# Mutating a minibinder against an SRPBCC family protein from Galactobacter valiniphilus

Target sequence: MRYERVLAFPAERVWAACSTDAGLNPWIGALRGSASAGDLAFAMTAEGAEAPWVPVEVEACAEASGWDVRLDAGMGAWRFVLSLAAHPDGTLLRFEHRMDSLDELRPYGTGWDYYLDRLELALSGGEIASVDFVAVNDALAPVFEELFAEAEGRG

Starting binder: MEDDKVNLEEIKEFVDEDDIEEIRMKEIGGKRFIVAYVREDDRPYLLAFFKKNGKLRVVQIEI

Here is the predicted structure of the unmutated complex.
């Protein structure tokens, strides 16, 4: 499942917001260690201060262009792909969450829309607390349920 | 929510018209959105287009 957004910011700013501890902290979580030392880990601290540190394996990384990572959350491997491309109005962000089936993706549809709203506010210096997860989920859950039903019906 | 309508010009920015097999207009829970059924190089996928607070959202699901 892939999300696409045009962000009114240079690619280097979007990249820093998605690839550094300082950039991730305002909107999603914390990053520690490094890929070269073999101890890179991410904690989704936006969901709570007790968020577990999850090992991160970097499959590919190109500065200001994208990354491809795997997270070992103990309940399965999650794969995330980010790409950034030039756009006349700023940067085109593509964010993909890959799972083995549509049923595994189904719980995450509205959640990533919510976090991408938080990313945009972090970039603009807006009030990130103004994004209400329950409001986002209530508004969009029926849309994503229909999307997954359409995808299963065609598959 | 007539102000949250997606127009067809906005879709062309994200997909080649020649790759679109079908477009459906959907309304669920008072939300209006577009589903485009796309085949690009024999790879089928869905593109969904909806607006949230006047801003376009685009989601792709492989099928």
């Amino acid at each position: 499942m892939r999300y696409e957004r045009v962000l009114a910011f240079p690619a280097e700013r979007v990249w820093a917001a998605c690839s550094t501890d300082a950039g991730l902290n305002p909107w999603i979580g914390a990053l520690r260690g490094s890929a070269s030392a073999g101890d890179l880990a991410f904690a989704m601290t936006a969901e709570g201060a007790e968020a577990p540190w999850v090992p991160v394996e970097v499959e590919a990384c190109a500065e200001a262009s994208g990354w491809d990572v795997r997270l070992d959350a103990g309940m399965g491997a999650w794969r995330f792909v980010l790409s950034l491309a030039a756009h006349p109005d700023g940067t085109l962000l593509r964010f993909e969450h890959r799972m083995d089936s549509l049923d595994e993706l189904r719980p995450y549809g509205t959640g990533w829309d919510y976090y991408l709203d938080r990313l945009e506010l972090a970039l603009s210096g807006g009030e990130i607390a103004s994004v209400d997860f329950v409001a986002v989920n209530d508004a969009l859950a029926p849309v994503f349920e229909e999307l997954f039903a359409e995808a299963e019906g065609r598959g | 929510m007539e102000d949250d309508k997606v127009n067809l010009e906005e879709i062309k920015e994200f997909v080649d018209e020649d790759d679109i097999e079908e477009i459906r207009m959907k309304e669920i829970g008072g939300k209006r959105f577009i589903v485009a059924y796309v085949r690009e190089d024999d790879r089928p996928y869905l593109l969904a287009f909806f607006k949230k607070n006047g801003k376009l959202r685009v989601v792709q699901i492989e099928i």

Every structure and binding outcome here is a computer prediction, not a measurement.

## Threonine in place of Ile63

The binder's terminal Ile63 rests against the target's Ala151 and Arg154. What does a smaller, polar residue do here?

Result: The variant scores about level with the starting design, which stays. Threonine touches the same pair, so isoleucine's extra bulk seems dispensable.

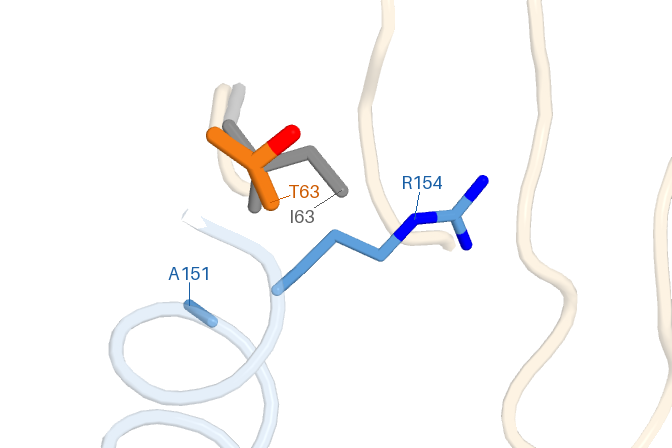
Threonine in place of Ile63 near Ala151 and Arg154, with the old side chain gray, the new one orange and target residues blue. Here and below, any dashes link polar atoms that lie close in one sampled model; the description keeps to bonds found in a majority of the models.

## Leucine in place of Phe33, isoleucine in place of Lys55

The binder's Phe33 touches the target's Val143 and Glu146, while Lys55 forms a salt bridge with target Glu120. How do two aliphatic replacements fare?

Result: The pair is expected to help, and both mutations are kept. Leu33 retains both contacts, while Ile55 only grazes target Arg5 and Glu120. Binder Phe50 now reaches Val143, perhaps reflecting a snugger fit, though neither mutation can be credited alone.

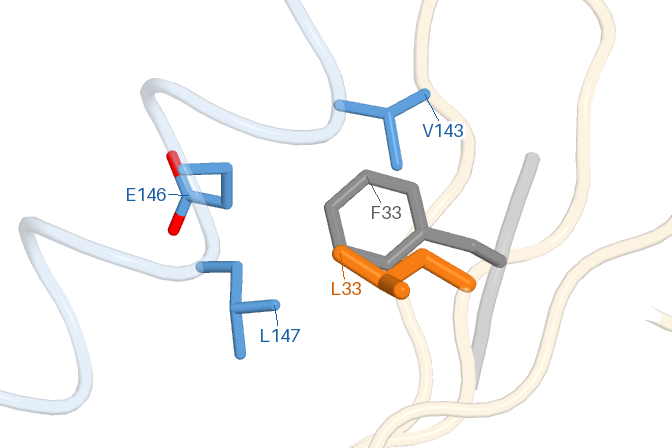
Leucine in place of Phe33, with target Val143, Glu146 and Leu147.

## Tryptophan in place of Glu21, valine in place of Ile28

Binder Glu21 pairs with target Arg154, and Ile28 lies against the target's Pro142, Val143 and Glu146. What follows when both change?

Result: A predicted gain makes this the best design so far. Val28 keeps all three neighbors, and Trp21 makes no lasting target contact. The contacts do not readily explain the improvement.

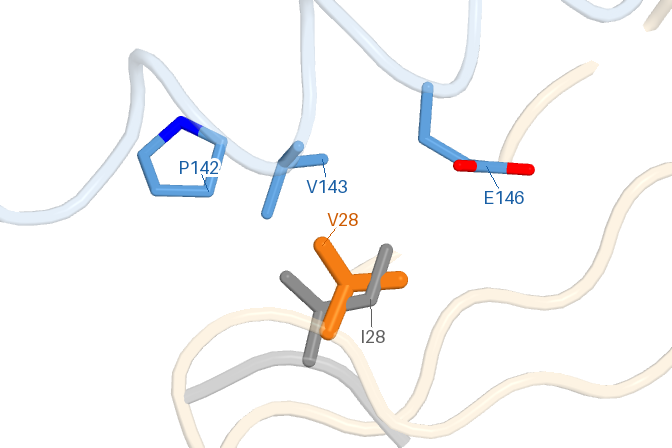
Valine in place of Ile28, with target Pro142, Val143 and Glu146.

## Asparagine in place of Gly29

Gly29, in a binder loop, just brushes target Pro142. Does adding a side chain matter?

Result: The prediction hardly moves, so glycine stays. Asn29 meets Pro142 and hydrogen-bonds to the target backbone at Asp138 and Ala139, but these bonds may merely replace ones to water.

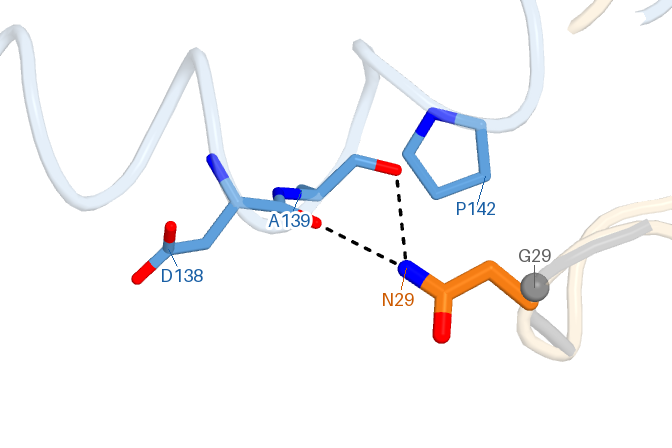
Asparagine in place of Gly29, with target Asp138, Ala139 and Pro142.

## Isoleucine in place of Lys31

Binder Lys31 lies along the target's Ala139, Leu140 and Val143. How does a shorter, uncharged residue compare?

Result: It scores above the best design so far and is carried forward. Ile31 touches only Val143, while binder Lys52 picks up Ala139. This nonpolar patch probably prefers a hydrocarbon to an unpaired charge.

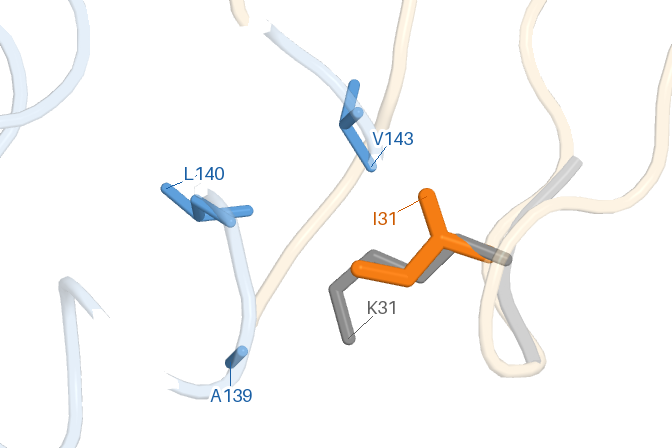
Isoleucine in place of Lys31, with target Ala139, Leu140 and Val143.

## Arginine in place of Gln60

Binder Gln60 hydrogen-bonds to target Arg2 through both backbone and side chain. What does a positive charge change?

Result: The variant scores about the same and is not adopted. Arg60 loses the side-chain bond and puts like charges together, but the backbone bond survives and may matter more.

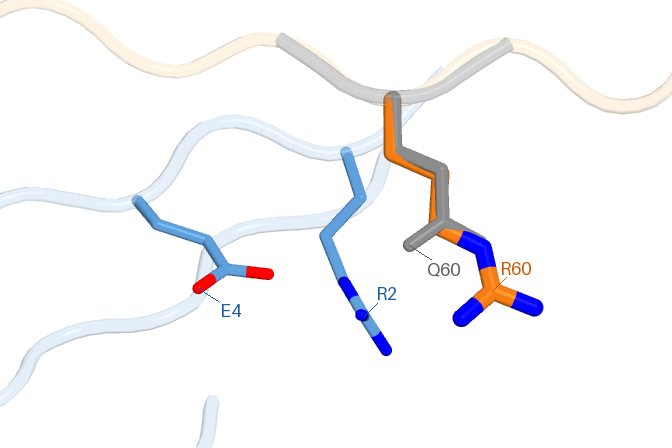
Arginine in place of Gln60, with target Arg2 and Glu4.

## Tyrosine in place of Arg24

Binder Arg24 makes a salt bridge with target Glu150. What happens with an aromatic ring there?

Result: No clear gain or loss is predicted, and arginine remains. Tyr24 leans on Glu150 and hydrogen-bonds to target Glu146, possibly offsetting the polar links lost at Glu150.

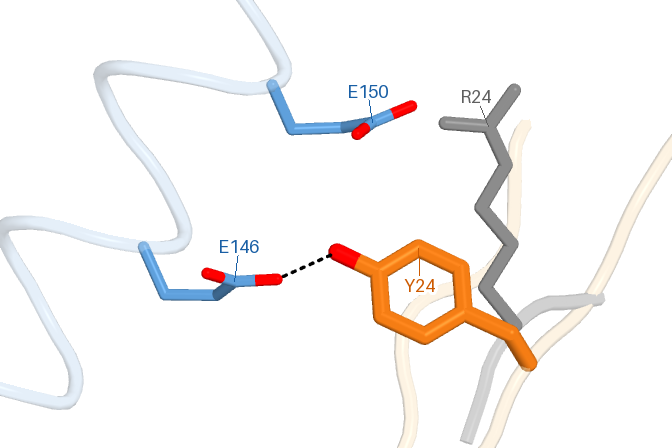
Tyrosine in place of Arg24, with target Glu146 and Glu150.

## Methionine in place of Leu46, glycine in place of Ala48

On the binder's third strand, Leu46 meets target Glu150 and Ala151, and Ala48 meets target Leu147. What does redistributing their bulk do?

Result: The outcome is a predicted draw, and neither mutation is kept. Gly48 scarcely reaches Leu147, but Met46 extends to it, plausibly compensating.

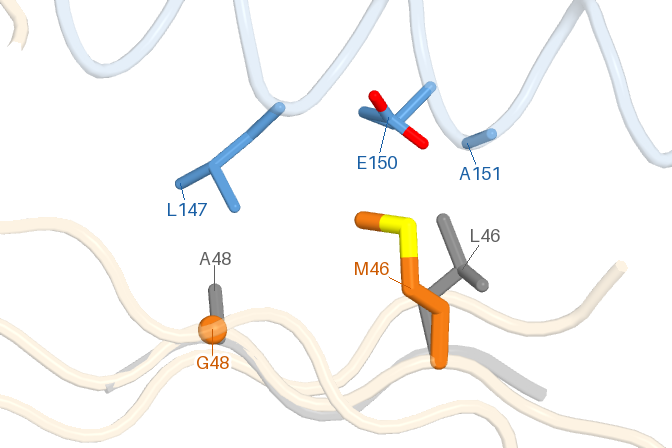
Methionine in place of Leu46 and glycine in place of Ala48, with target Leu147, Glu150 and Ala151.

## Glutamine in place of Arg57, tryptophan in place of Val58

Binder Arg57 lies against target Arg5 and forms salt bridges with Asp113 and Asp117. Binder Val58 touches target Glu4 and bonds with it backbone to backbone. How does the strand take these mutations?

Result: The predicted loss is large, and the variant is dropped. Gln57 and Trp58 hydrogen-bond to Arg5 and Glu4 respectively, but both salt bridges and the backbone bond disappear. Either loss could be responsible.

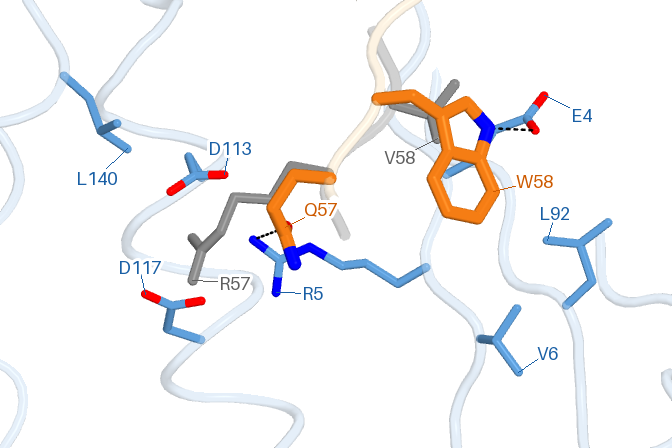
Glutamine in place of Arg57 and tryptophan in place of Val58, with target Glu4, Arg5, Asp113 and Asp117.

## Leucine in place of Glu13, phenylalanine in place of Val58

Glu13, on the binder's helix, hydrogen-bonds to target His87, and Val58 pairs with target Glu4. What do leucine and phenylalanine bring?

Result: This variant scores far below the best design so far and is discarded. Leu13 has no stable partner, while Phe58 preserves the Glu4 contacts. The missing His87 bond or an ill-fitting ring could be the cause.

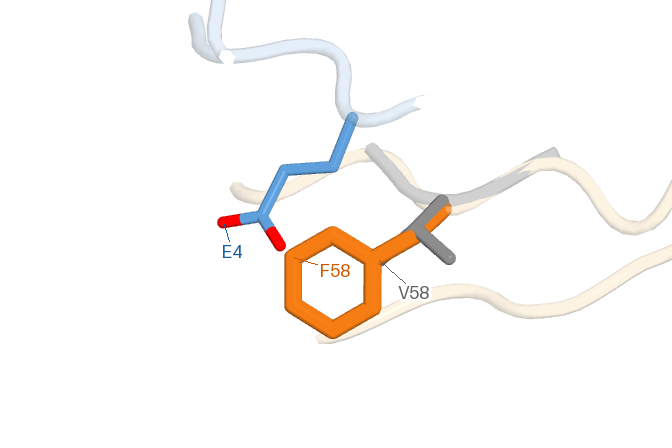
Phenylalanine in place of Val58, with target Glu4.

## Glutamate in place of Leu33, proline in place of Arg57

Binder Leu33 touches target Val143 and Glu146, while Arg57 engages the target's Arg5, Asp113 and Asp117. What is the effect of replacing both?

Result: The pair is expected to hurt badly and is rejected. The binder can no longer be placed reliably, so new contacts are unknown. Glutamate might repel Glu146, and proline could distort the strand besides removing its salt bridges.

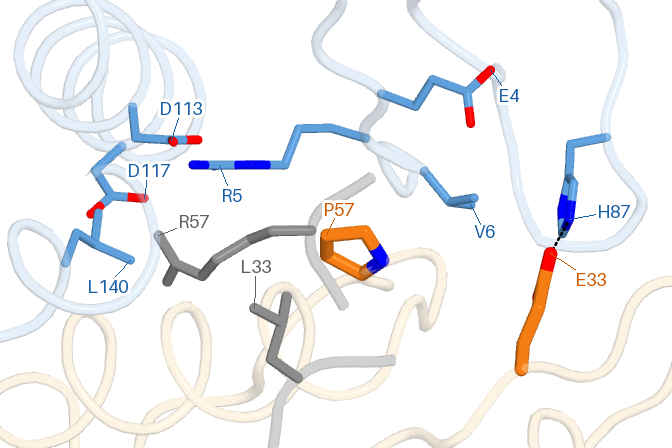
Proline in place of Arg57 and glutamate in place of Leu33, with target residues including Arg5, Asp113 and Asp117.

## Isoleucine in place of Phe50 and of Val59

Binder Phe50 covers the target's Leu140, Val143 and Phe144, and Val59 meets its Met1, Tyr3, Phe144 and Leu147. How do two isoleucines compare?

Result: They bring a predicted loss and are not kept. Ile59 holds the same neighbors, but Ile50 reaches only Val143. Reduced hydrophobic coverage is a likely cause, although the mutations are not separated.

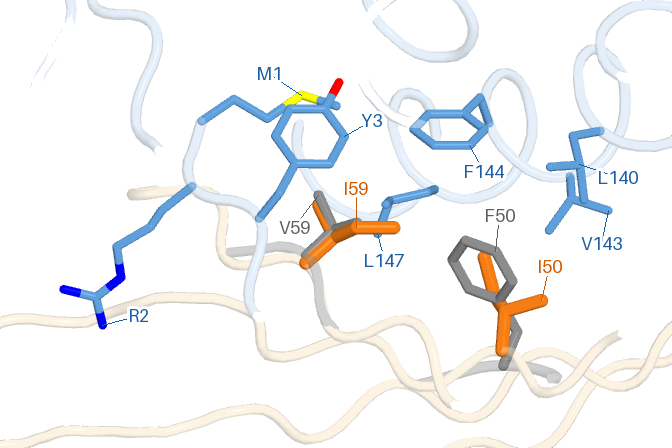
Isoleucine in place of Phe50 and of Val59, with target Met1, Tyr3, Leu140, Val143, Phe144 and Leu147.

## Glutamate in place of Phe14, lysine in place of Leu33

Binder Phe14 rests on target Glu4, and Leu33 on target Val143 and Glu146. What do charges do at these positions?

Result: The variant falls far below the best design so far in the prediction and is set aside. Lys33 pairs with target Glu150 but leaves Val143, and binder Arg24 loses its own bridge to Glu150. Glu14 sits near the like-charged Glu4. Repulsion and lost packing may both contribute.

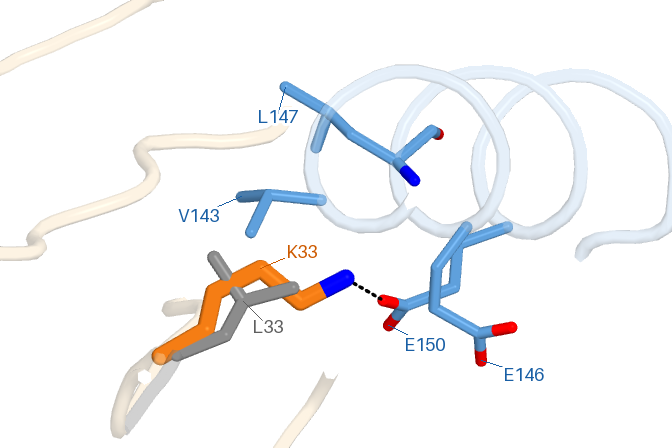
Lysine in place of Leu33, with target Val143, Glu146, Leu147 and Glu150.

## Leucine in place of Ile63

Binder Ile63 now touches only target Ala151. Does different branching matter?

Result: Predicted binding is essentially unchanged, so isoleucine stays. Leucine makes the same contact and, like threonine, suggests a tolerant chain end.

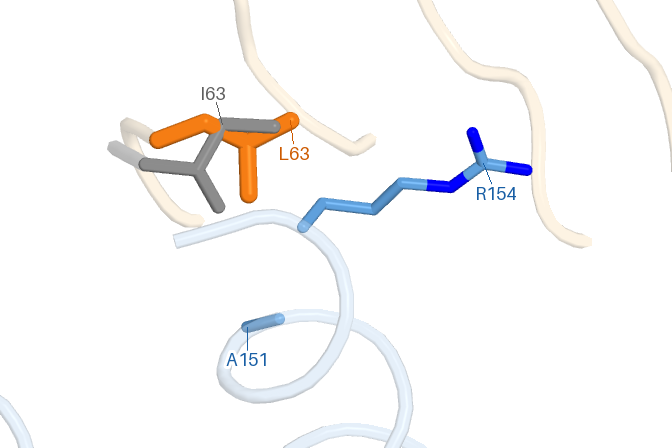
Leucine in place of Ile63, with target Ala151 and Arg154.

## Isoleucine in place of Val28, alanine in place of Ile31

Binder Val28 and Ile31 both touch target Val143, with Val28 also meeting Pro142 and Glu146. What if one grows and the other shrinks?

Result: The combination is expected to hurt and is dropped. Ile28 keeps the same neighbors, whereas Ala31 falls short of the target. Lost packing at 31 is plausible, but the return to Ile28 may also count.

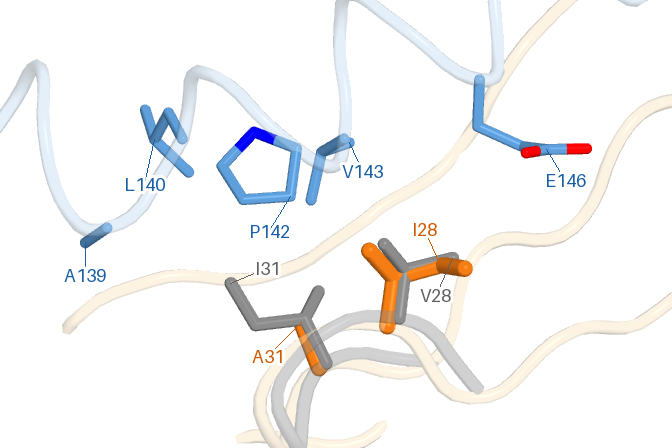
Isoleucine in place of Val28 and alanine in place of Ile31, with target Pro142, Val143 and Glu146.

## Serine in place of Phe50, phenylalanine in place of Ile61

Binder Phe50 spans target Leu140, Val143 and Phe144, while Ile61 sits among the target's Met1, Leu102, Leu147 and Phe148. Does the ring's location matter?

Result: A large predicted loss rules this variant out. Phe61 adds target Ala151 to its neighbors, but Ser50 loses all its contacts. Uncovering that hydrophobic patch probably costs heavily, though Phe61 could also be too bulky.

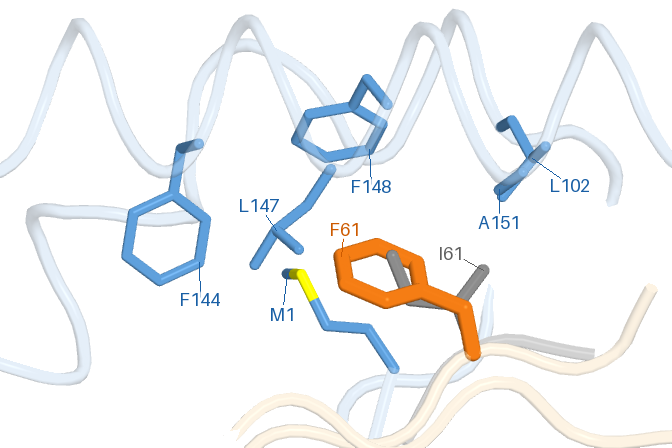
Phenylalanine in place of Ile61, with target Met1, Leu102, Leu147, Phe148 and Ala151.

## Asparagine in place of Gly29, with Ile31 present

Binder Gly29 now has no consistent target contact. How does asparagine fare in this setting?

Result: The prediction is again about even, and glycine remains. Asn29 touches target Pro142 and bonds to the backbone of Asp138 and Ala139 as before, apparently with little net benefit.

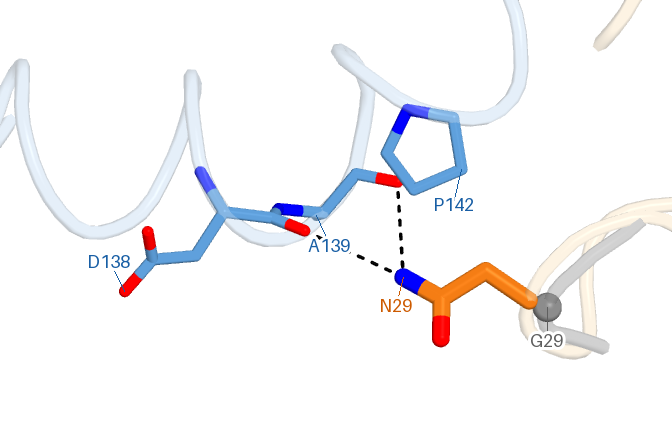
Asparagine in place of Gly29, with target Asp138, Ala139 and Pro142.

## What this target wants from a binder

The best design overall carries Trp21, Val28, Ile31, Leu33 and Ile55. It scores far above the start, with a confidently predicted interface.

Final binder: MEDDKVNLEEIKEFVDEDDIWEIRMKEVGGIRLIVAYVREDDRPYLLAFFKKNGILRVVQIEI

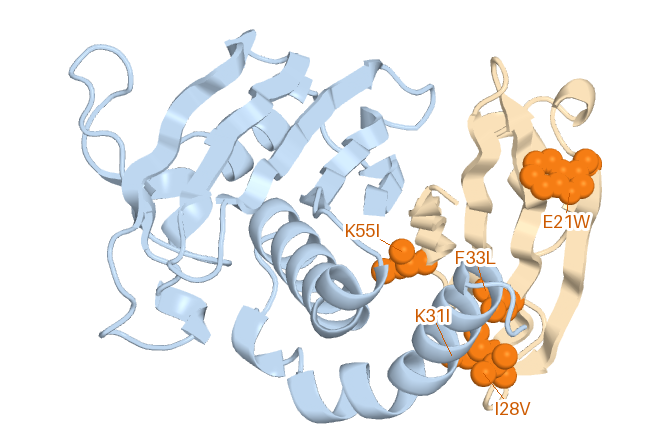
The final complex, with the target pale blue, the binder pale orange and side chains that differ from the start as orange spheres.

The predictions favor hydrophobic coverage of the target's helical face around Leu140, Val143, Phe144 and Leu147. On the binder, that means a large ring at 50 and aliphatic residues at 28, 31 and 33, with Val59 and Ile61 bridging toward the target's first strand. Only isoleucine at 31 shows a gain on its own.

They also favor keeping the backbone pairing of binder positions 58 and 60 with target Glu4 and Arg2, with a compact valine at 58. Arginine at 57 suits the target's Asp113 and Asp117, while binder Glu13 and Phe14 hold target His87 and Glu4. Binder positions 24, 29, 60 and 63 tolerate the replacements tried.

The predictions argue against charges at 14 or 33, aromatics at 58, proline at 57, alanine at 31 and smaller residues at 50. Each warning comes from paired mutations, so the blame on any single residue remains an inference.